Designing a minibinder against a Sporocytophaga DUF4286 protein

The surface this binder covers runs from a helical face of the target across neighbouring strands and loops, mixing hydrophobic side chains with polar and acidic ones. The target is a DUF4286 domain-containing protein from Sporocytophaga, and the binder has 89 residues.

Target sequence: MIIYNLTLVSLPEIQTKVLSEIKSNYIPALQKNKHGLNHKVMKVLSGEGNESTFALQVSFESQDNYISFIDTYEYILIEEIQKKFPNQVMPFATLLEEL

Starting binder: GKREYAEPLADDLYVVLTIEPVGRKDGARRYLAQADVYSVKDPNGYEPPLAQQQRVVDLDGEAVEFSFDLKLMDGRSFNVTYTLYRQPQ

In silico complex, binder last:
């Protein structure tokens, strides 16, 4: 299982809006366009206070499915986030393999 | 294998390009290319990047040109262009 882990670091004052967009727009759009098997959103817990960091995880059966997602859709997802939240959210991705 | 290249982007920033072979498509060599922007105050890239973009790059001939549009939260944008050349063998 290959996991696209998208970290969204956001300004604290917009955290509710960012979460709302993940749940009502980004995850449904991924599902509608048939990208990934499972879609999860998690809040990164720190201990320092009001950090607004979310992890959006999308699982894929194979590396080929992941590469196809990067090639055809991931840039659209990132552009939508940056357009909705200009200078307010910094997205970055890490690739994980489930052992 | 996976290759990394680092270069200055501004007085306070550098960019790291990562190129990883990820297979073939109809004879073309496929690569996952990723650009990460860091502050020069983080010379080892231990902190999260300040900007990132990923692309799939298909090398079918002797060379392929590709670019990234890297947008930072401070409002700066950088367009960075690379050429990937076919290696012998």
């Amino acid at each position: 299982m290959i996991i696209y882990n998208l970290t969204l670091v956001s300004l604290p004052e917009i955290q509710t809006k960012v979460l709302s967009e993940i749940k009502s727009n980004y995850i449904p759009a991924l599902q509608k366009n048939k990208h990934g098997l499972n879609h999860k959103v998690m809040k990164v817990l720190s201990g320092e206070g009001n950090e607004s960091t979310f992890a959006l995880q999308v699982s894929f059966e194979s590396q080929d499915n992941y590469i196809s997602f990067i090639d055809t859709y991931e840039y659209i997802l990132i552009e939508e986030i940056q357009k909705k939240f200009p200078n307010q959210v910094m997205p970055f991705a890490t690739l994980l393999e489930e052992l | 294998g996976k290759r990394e290249y680092a270069e200055p982007l501004a007085d306070d920033l550098y960019v790291v390009l990562t190129i990883e072979p990820v297979g073939r498509k109809d004879g073309a060599r496929r690569y996952l290319a990723q650009a990460d922007v860091y502050s020069v105050k983080d010379p080892n890239g231990y902190e999260p990047p300040l900007a990132q973009q990923q692309r799939v790059v298909d090398l079918d001939g002797e060379a392929v040109e590709f670019s990234f549009d890297l947008k930072l939260m401070d409002g700066r944008s950088f367009n960075v262009t690379y050429t990937l050349y076919r290696q012998p063998q």

All structures and effects on binding here are computed, reflecting how a model judges the interface, and none is measured. Each step mutates the best binder so far, called the reference, and is compared with it.

Q: Is Gln54→Arg with Val56→Tyr a predicted gain, a loss or neutral for binding?

A: A large loss, so the starting design remains the reference. On the binder's fourth strand, Gln54 hydrogen-bonds to target Tyr66 and rests against Ile70, while Val56 packs against target Ile67, Ile70 and Asp71. The variant cannot be placed reliably on the target. Two bulkier side chains may crowd this helix, though neither is tested alone.

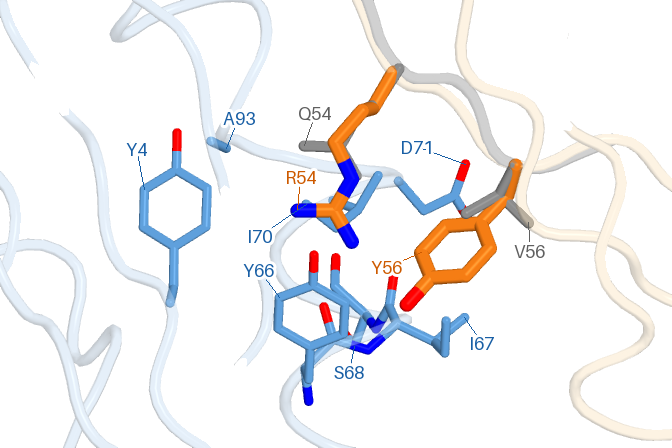
Gln54→Arg and Val56→Tyr are overlaid on the earlier pose near target Tyr66, Ile67, Ile70 and Asp71, with old side chains gray, new ones orange and target residues blue. In every panel, a dashed line is a polar contact in that particular model; the description keeps to bonds found in a majority of the models.

Q: Would swapping the reference for the Tyr14→Arg variant improve predicted binding?

A: No, it is a setback and is not kept. Neither side chain at this second-strand position touches the target consistently, so the contacts do not explain the result.

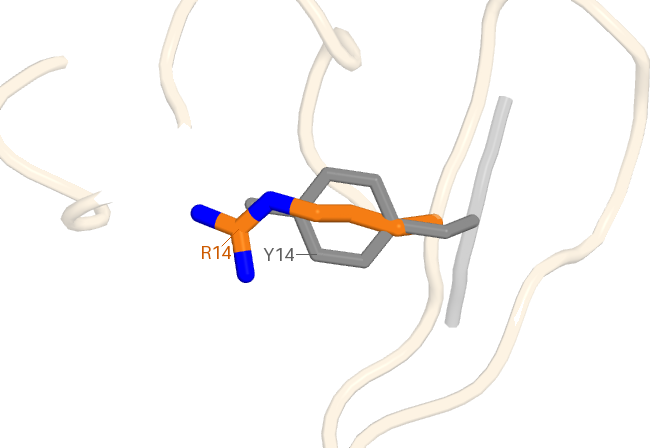
Tyr14→Arg is shown with no target residue close enough to draw.

Q: Do Arg30→Gln, Pro48→Lys and Val56→Ile together enhance predicted affinity, reduce it or leave it alone?

A: They reduce it sharply and are discarded. In the reference, third-strand Arg30 forms a salt bridge with target Asp71, loop residue Pro48 lies against target Phe92, and Val56 meets the helix. No dependable pose emerges for the variant. Glutamine lacks the charge for a salt bridge and lysine lacks proline's compact ring, so either could contribute.

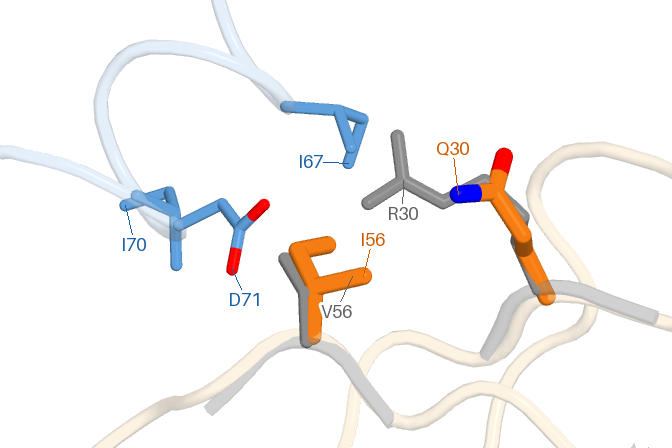
Val56→Ile and Arg30→Gln are overlaid on the earlier pose beside target Ile67, Ile70 and Asp71.

Q: Does Gln53→Arg with Lys71→Asn compromise binding in the model?

A: It doesn't; predicted binding strengthens, and this variant becomes the reference. Gln53, on the fourth strand, has no lasting target contact, whereas Arg53 hydrogen-bonds to the backbone of target Tyr75 and packs against Tyr75 and Ile78. Arginine's long stem and hydrogen-donating tip seem suited to that double job. On the fifth strand, Lys71 only grazes target Gln82, while Asn71 hydrogen-bonds to it, as paired amides readily do. Either mutation, or both, may account for the gain.

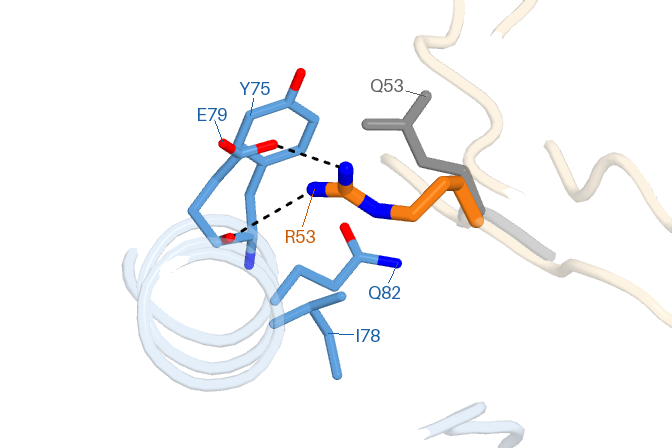
Gln53→Arg is shown with target Tyr75, Ile78, Glu79 and Gln82.

Q: Should Arg30→Tyr with Arg55→Glu be labelled a computed gain, a loss or neutral?

A: A heavy loss, and the reference stands. Arg30 supplies the salt bridge to target Asp71, and fourth-strand Arg55 brushes target Ile70. The variant's placement is uncertain, but removing two positive charges and adding a negative one plausibly suits this acidic helix poorly.

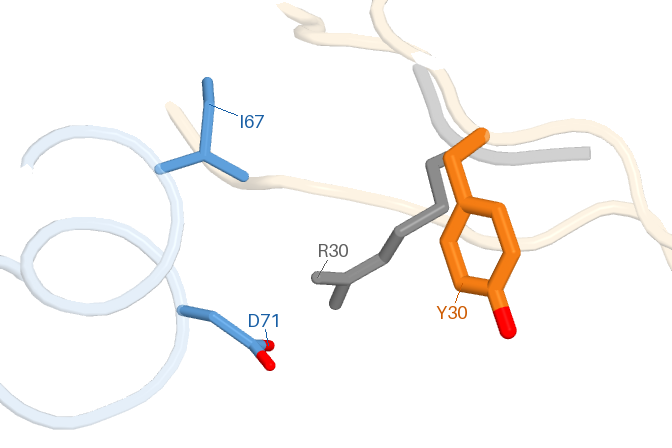
Arg30→Tyr is overlaid on the earlier pose beside target Ile67 and Asp71.

Q: Would adopting Gln34→Arg be expected to improve binding?

A: Yes, it is an improvement and is carried forward. Neither residue at this third-strand position holds a contact with the target. Elsewhere, binder Gln54 even loses its hydrogen bond to target Tyr66, and binder Val56 stops packing against target Ile67. Added positive charge might help near an acidic surface, but the contacts offer no explanation.

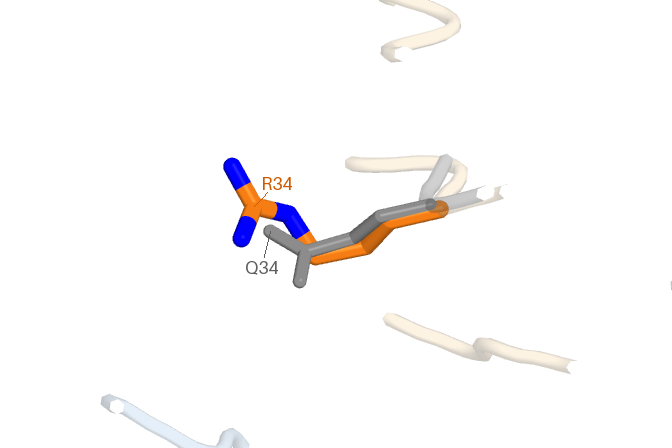
Gln34→Arg is shown with no target residue near enough to include.

Q: Is Arg30→Gln with Arg55→Lys modelled as affinity-enhancing, affinity-reducing or neutral?

A: Affinity-reducing, so neither is kept. Gln30 scarcely reaches target Asp71, which now forms a salt bridge with binder Lys25. Lys55 packs against target Tyr75, where Arg55 only skimmed Ile70. These new contacts apparently fail to make up for the lost Arg30 bridge, although the two mutations cannot be judged separately.

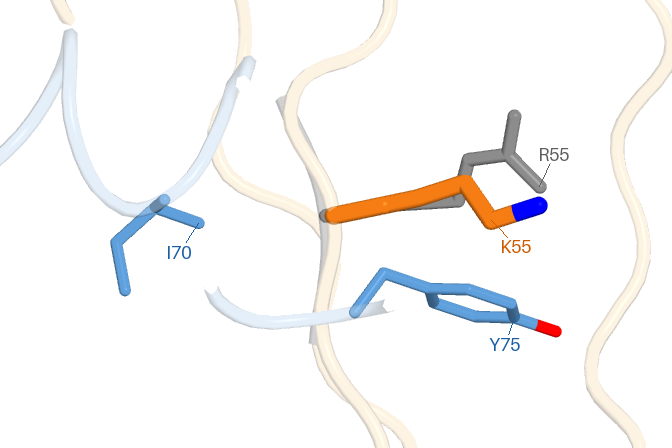
Arg55→Lys is shown with target Ile70 and Tyr75.

Q: Is predicted binding compromised by Arg30→Gly, Asp69→Asn and Met73→Gln?

A: Yes, severely, and the reference is unchanged. Besides removing the Arg30 bridge, this step alters fifth-strand Asp69, which lightly touches target Tyr75, and loop residue Met73, which nestles among target Leu11, Asn87, Gln88, Val89 and Met90. The model finds no trustworthy pose. Glutamine is close to methionine in size but probably too polar for that partly hydrophobic patch, though the other mutations may matter too.

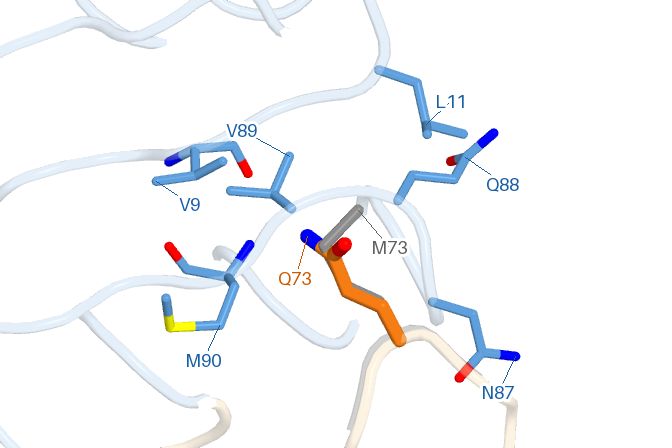
Met73→Gln is overlaid on the earlier pose near target Leu11, Asn87, Val89 and Met90.

Q: Does the model count Pro48→Ala with Met73→Ala as a gain, a loss or neutral?

A: A large loss, and both are dropped. Ala48 still packs against target Phe92, as proline does. Ala73, however, keeps only a faint touch on target Asn87, and binder Arg53 loses its hydrogen bond to the target's Tyr75 backbone. The contacts point toward the vacated methionine site, without proving it responsible.

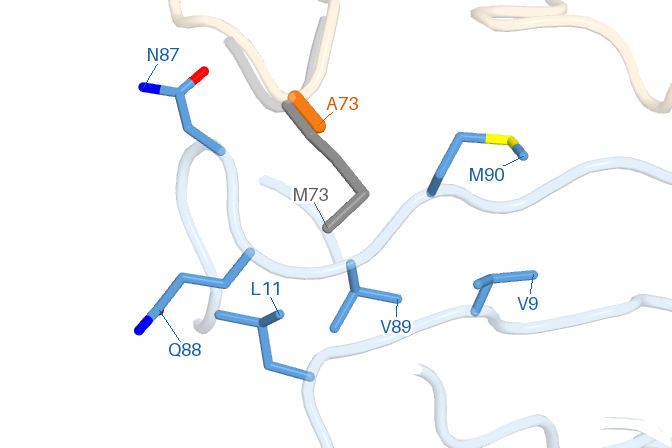
Met73→Ala is shown with target Leu11, Asn87, Gln88, Val89 and Met90.

Q: Would a variant with Arg30→Tyr, Leu32→Ala and Gln52→Lys be predicted to bind better than the reference?

A: No, it is a major setback and is set aside. The binder takes a different pose, in which none of the new residues keeps hold of the target. Gone are the Arg30 bridge and third-strand Leu32's light contact with target Tyr66, Ile67 and Ile70. So is the grip of fourth-strand Gln52, which packs against target Phe92 and hydrogen-bonds to the Ala93 backbone. Losing holds on both helix and strand may be what lets the binder shift.

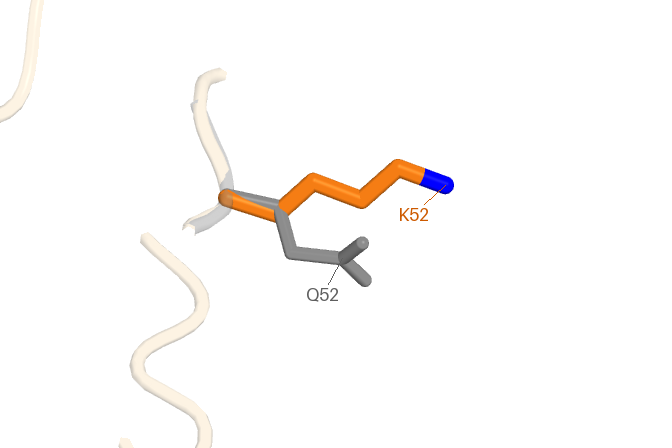
Gln52→Lys is shown with the old binder overlaid on the new pose and no target residue close enough to draw.

Q: How does Asp69→Thr classify for predicted affinity: enhancing, reducing or neutral?

A: Reducing, so the reference stays. Asp69 is only just in touch with target Tyr75, and Thr69 has no persistent contact. So small a difference does not readily explain the decline.

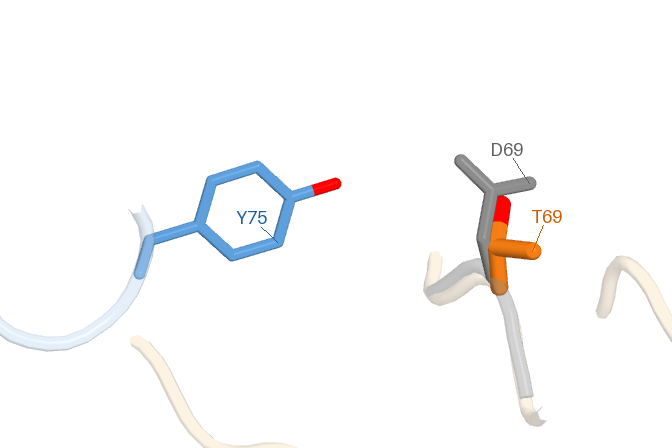
Asp69→Thr is shown beside target Tyr75.

Q: Do Pro48→Asn, Arg55→Glu and Asn71→Leu compromise computed binding?

A: Yes, badly, and they are not retained. The variant has no reliable pose. Leucine's side chain cannot reproduce the hydrogen bond from Asn71 to target Gln82, asparagine is a more polar partner than proline for target Phe92, and Glu55 brings negative charge toward the acidic helix. Any of these could contribute.

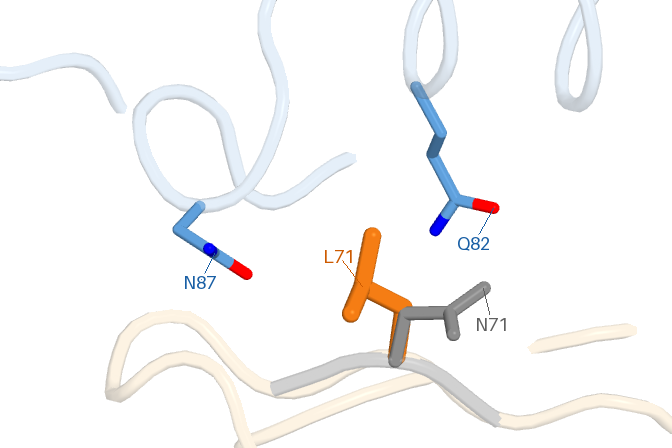
Asn71→Leu is overlaid on the earlier pose near target Gln82 and Asn87.

Q: Is the predicted result of Leu32→Lys, Phe68→Leu and Met73→Lys a gain, a loss or neutral?

A: A steep loss, leaving the reference in place. Leu32 sits at the fringe of the target helix, fifth-strand Phe68 grazes target Tyr75, and Met73 occupies the patch by target Leu11 and Val89. The model cannot settle on a placement for the variant. Charged lysines facing hydrophobic surfaces are a plausible cause, and shrinking Phe68 might also disturb the binder's fold.

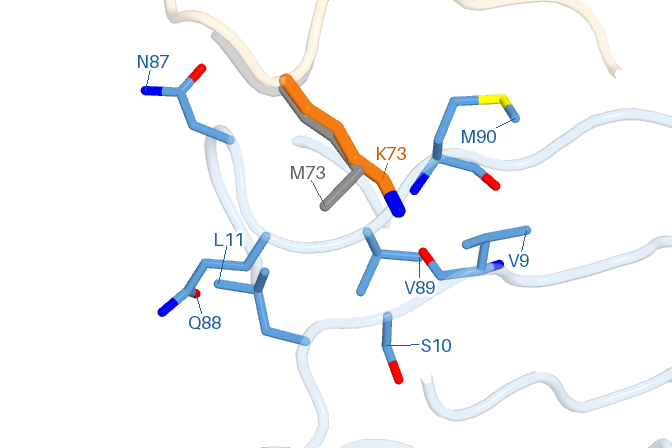
Met73→Lys is overlaid on the earlier pose near target Leu11, Asn87, Val89 and Met90.

Q: Would taking on Pro21→Glu, Asp69→Thr and Asn79→Pro improve modelled binding?

A: Yes, it is an improvement, and all three enter the reference. Position 21 on the second strand and position 79 on the sixth make no stable target contact before or after, and Thr69 gives up the faint touch on target Tyr75. Since Asp69→Thr alone is unfavorable, the benefit presumably depends on one or both of its companions. The contacts do not reveal how.

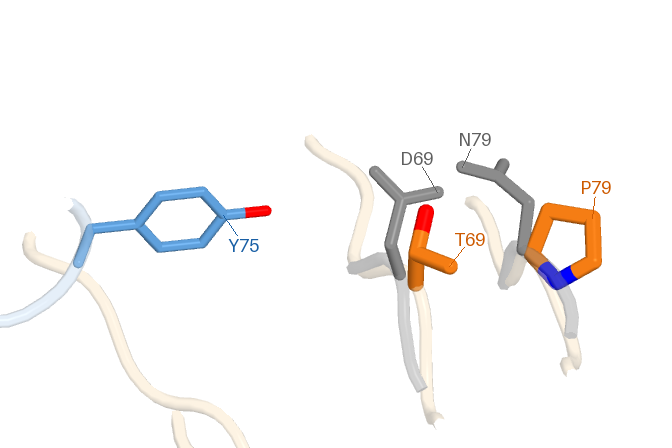
Asp69→Thr and Asn79→Pro are shown with target Tyr75.

Q: Is Met73→Glu expected to be affinity-enhancing, affinity-reducing or neutral?

A: Strongly affinity-reducing, and methionine stays. Glu73 still packs against target Val89 and Met90 and adds a hydrogen bond to the Met90 backbone, but it loses the packing on Leu11, Asn87 and Gln88. This lone mutation isolates the position's importance. The site appears to favor a long nonpolar side chain, which also fits the poor showing of the variants carrying glutamine, alanine or lysine here.

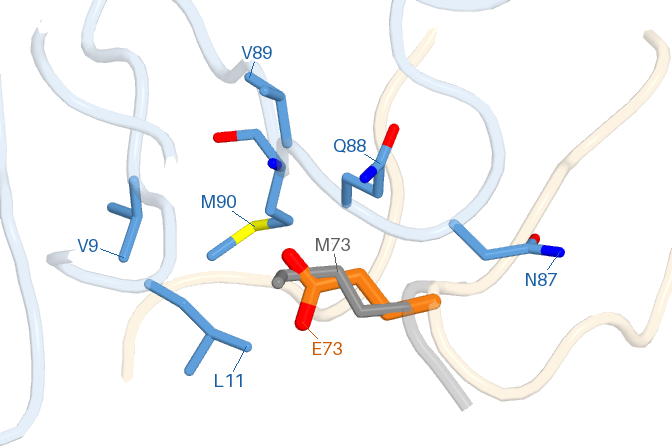
Met73→Glu is shown with target Leu11, Asn87, Gln88, Val89 and Met90.

Q: Does Val56→Ile compromise predicted binding?

A: No, it stays about the same, and the reference keeps valine. Val56 packs against target Ile70 and Asp71, and the slightly larger isoleucine also reaches Ile67, with no clear benefit. This tolerance suggests that the earlier loss involving Val56→Ile owed more to the mutations at Arg30 and Pro48.

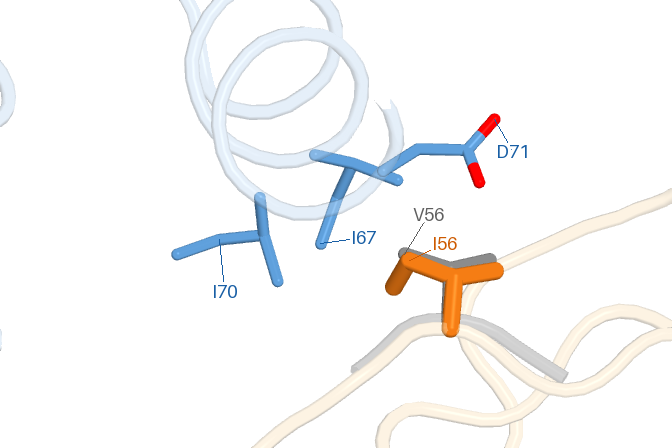
Val56→Ile is shown with target Ile67, Ile70 and Asp71.

Q: Do Leu32→Tyr, Arg53→Tyr and Arg55→Asn amount to a modelled gain, a loss or neither?

A: A large loss, so the reference holds. Tyr32 packs more fully than leucine against target Ile67 and Ile70, Asn55 skims Ile70 and Asp71, and binder Gln54 gains a hydrogen bond to target Glu74. But Tyr53 keeps none of arginine's contacts with target Tyr75 and Ile78, and binder Asn71 loses its bond to target Gln82. Those losses, perhaps along with the reduced positive charge, seem to outweigh the additions.

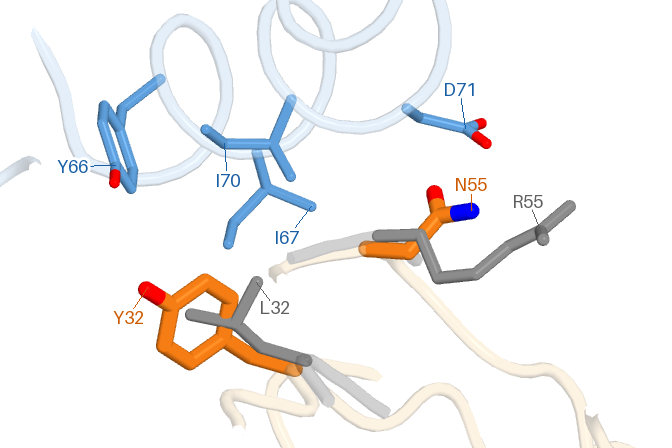
Leu32→Tyr and Arg55→Asn are shown with target Tyr66, Ile67, Ile70 and Asp71.

The best design overall carries Pro21→Glu, Gln34→Arg, Gln53→Arg, Asp69→Thr, Lys71→Asn and Asn79→Pro. It is predicted to bind far better than the start, with a confidently modelled interface.

Final binder: GKREYAEPLADDLYVVLTIEEVGRKDGARRYLARADVYSVKDPNGYEPPLAQRQRVVDLDGEAVEFSFTLNLMDGRSFPVTYTLYRQPQ

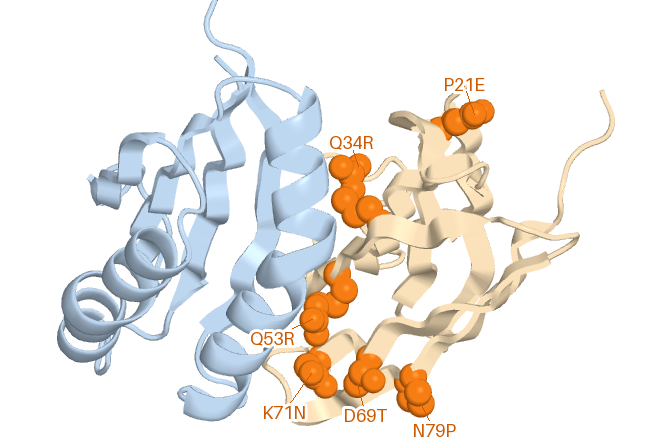
The whole final complex is shown with the target pale blue, the binder pale orange and side chains that differ from the start as orange spheres.

Q: What does this target want from a binder?

A: The predictions favor a long nonpolar side chain at binder position 73, where methionine packs against target Leu11 and Asn87 through Met90. They also favor arginine at position 30 to pair with target Asp71; every variant replacing it fares worse, though always alongside other mutations. Binder Arg53 against target Tyr75 and Ile78, together with binder Asn71 bonded to target Gln82, extends the hold along the helical face.

Compact hydrophobic side chains suit the nearby isoleucines, with binder Val22 on target Ile67 and valine or isoleucine at position 56 on target Ile70, which binder Gln54 also covers. Target Phe92 is met by binder Pro48, Pro49 and Gln52, whose amide also bonds to the target's Ala93 backbone.

The predictions argue against charge at position 73 and, less directly, against small or polar residues there, added bulk at 54 and 56 together, or glutamate at 55 beside the acidic helix. They disfavor trading the main contacts for new ones nearby. Positions without target contacts also deserve care, since Tyr14→Arg lowers predicted binding while Gln34→Arg raises it.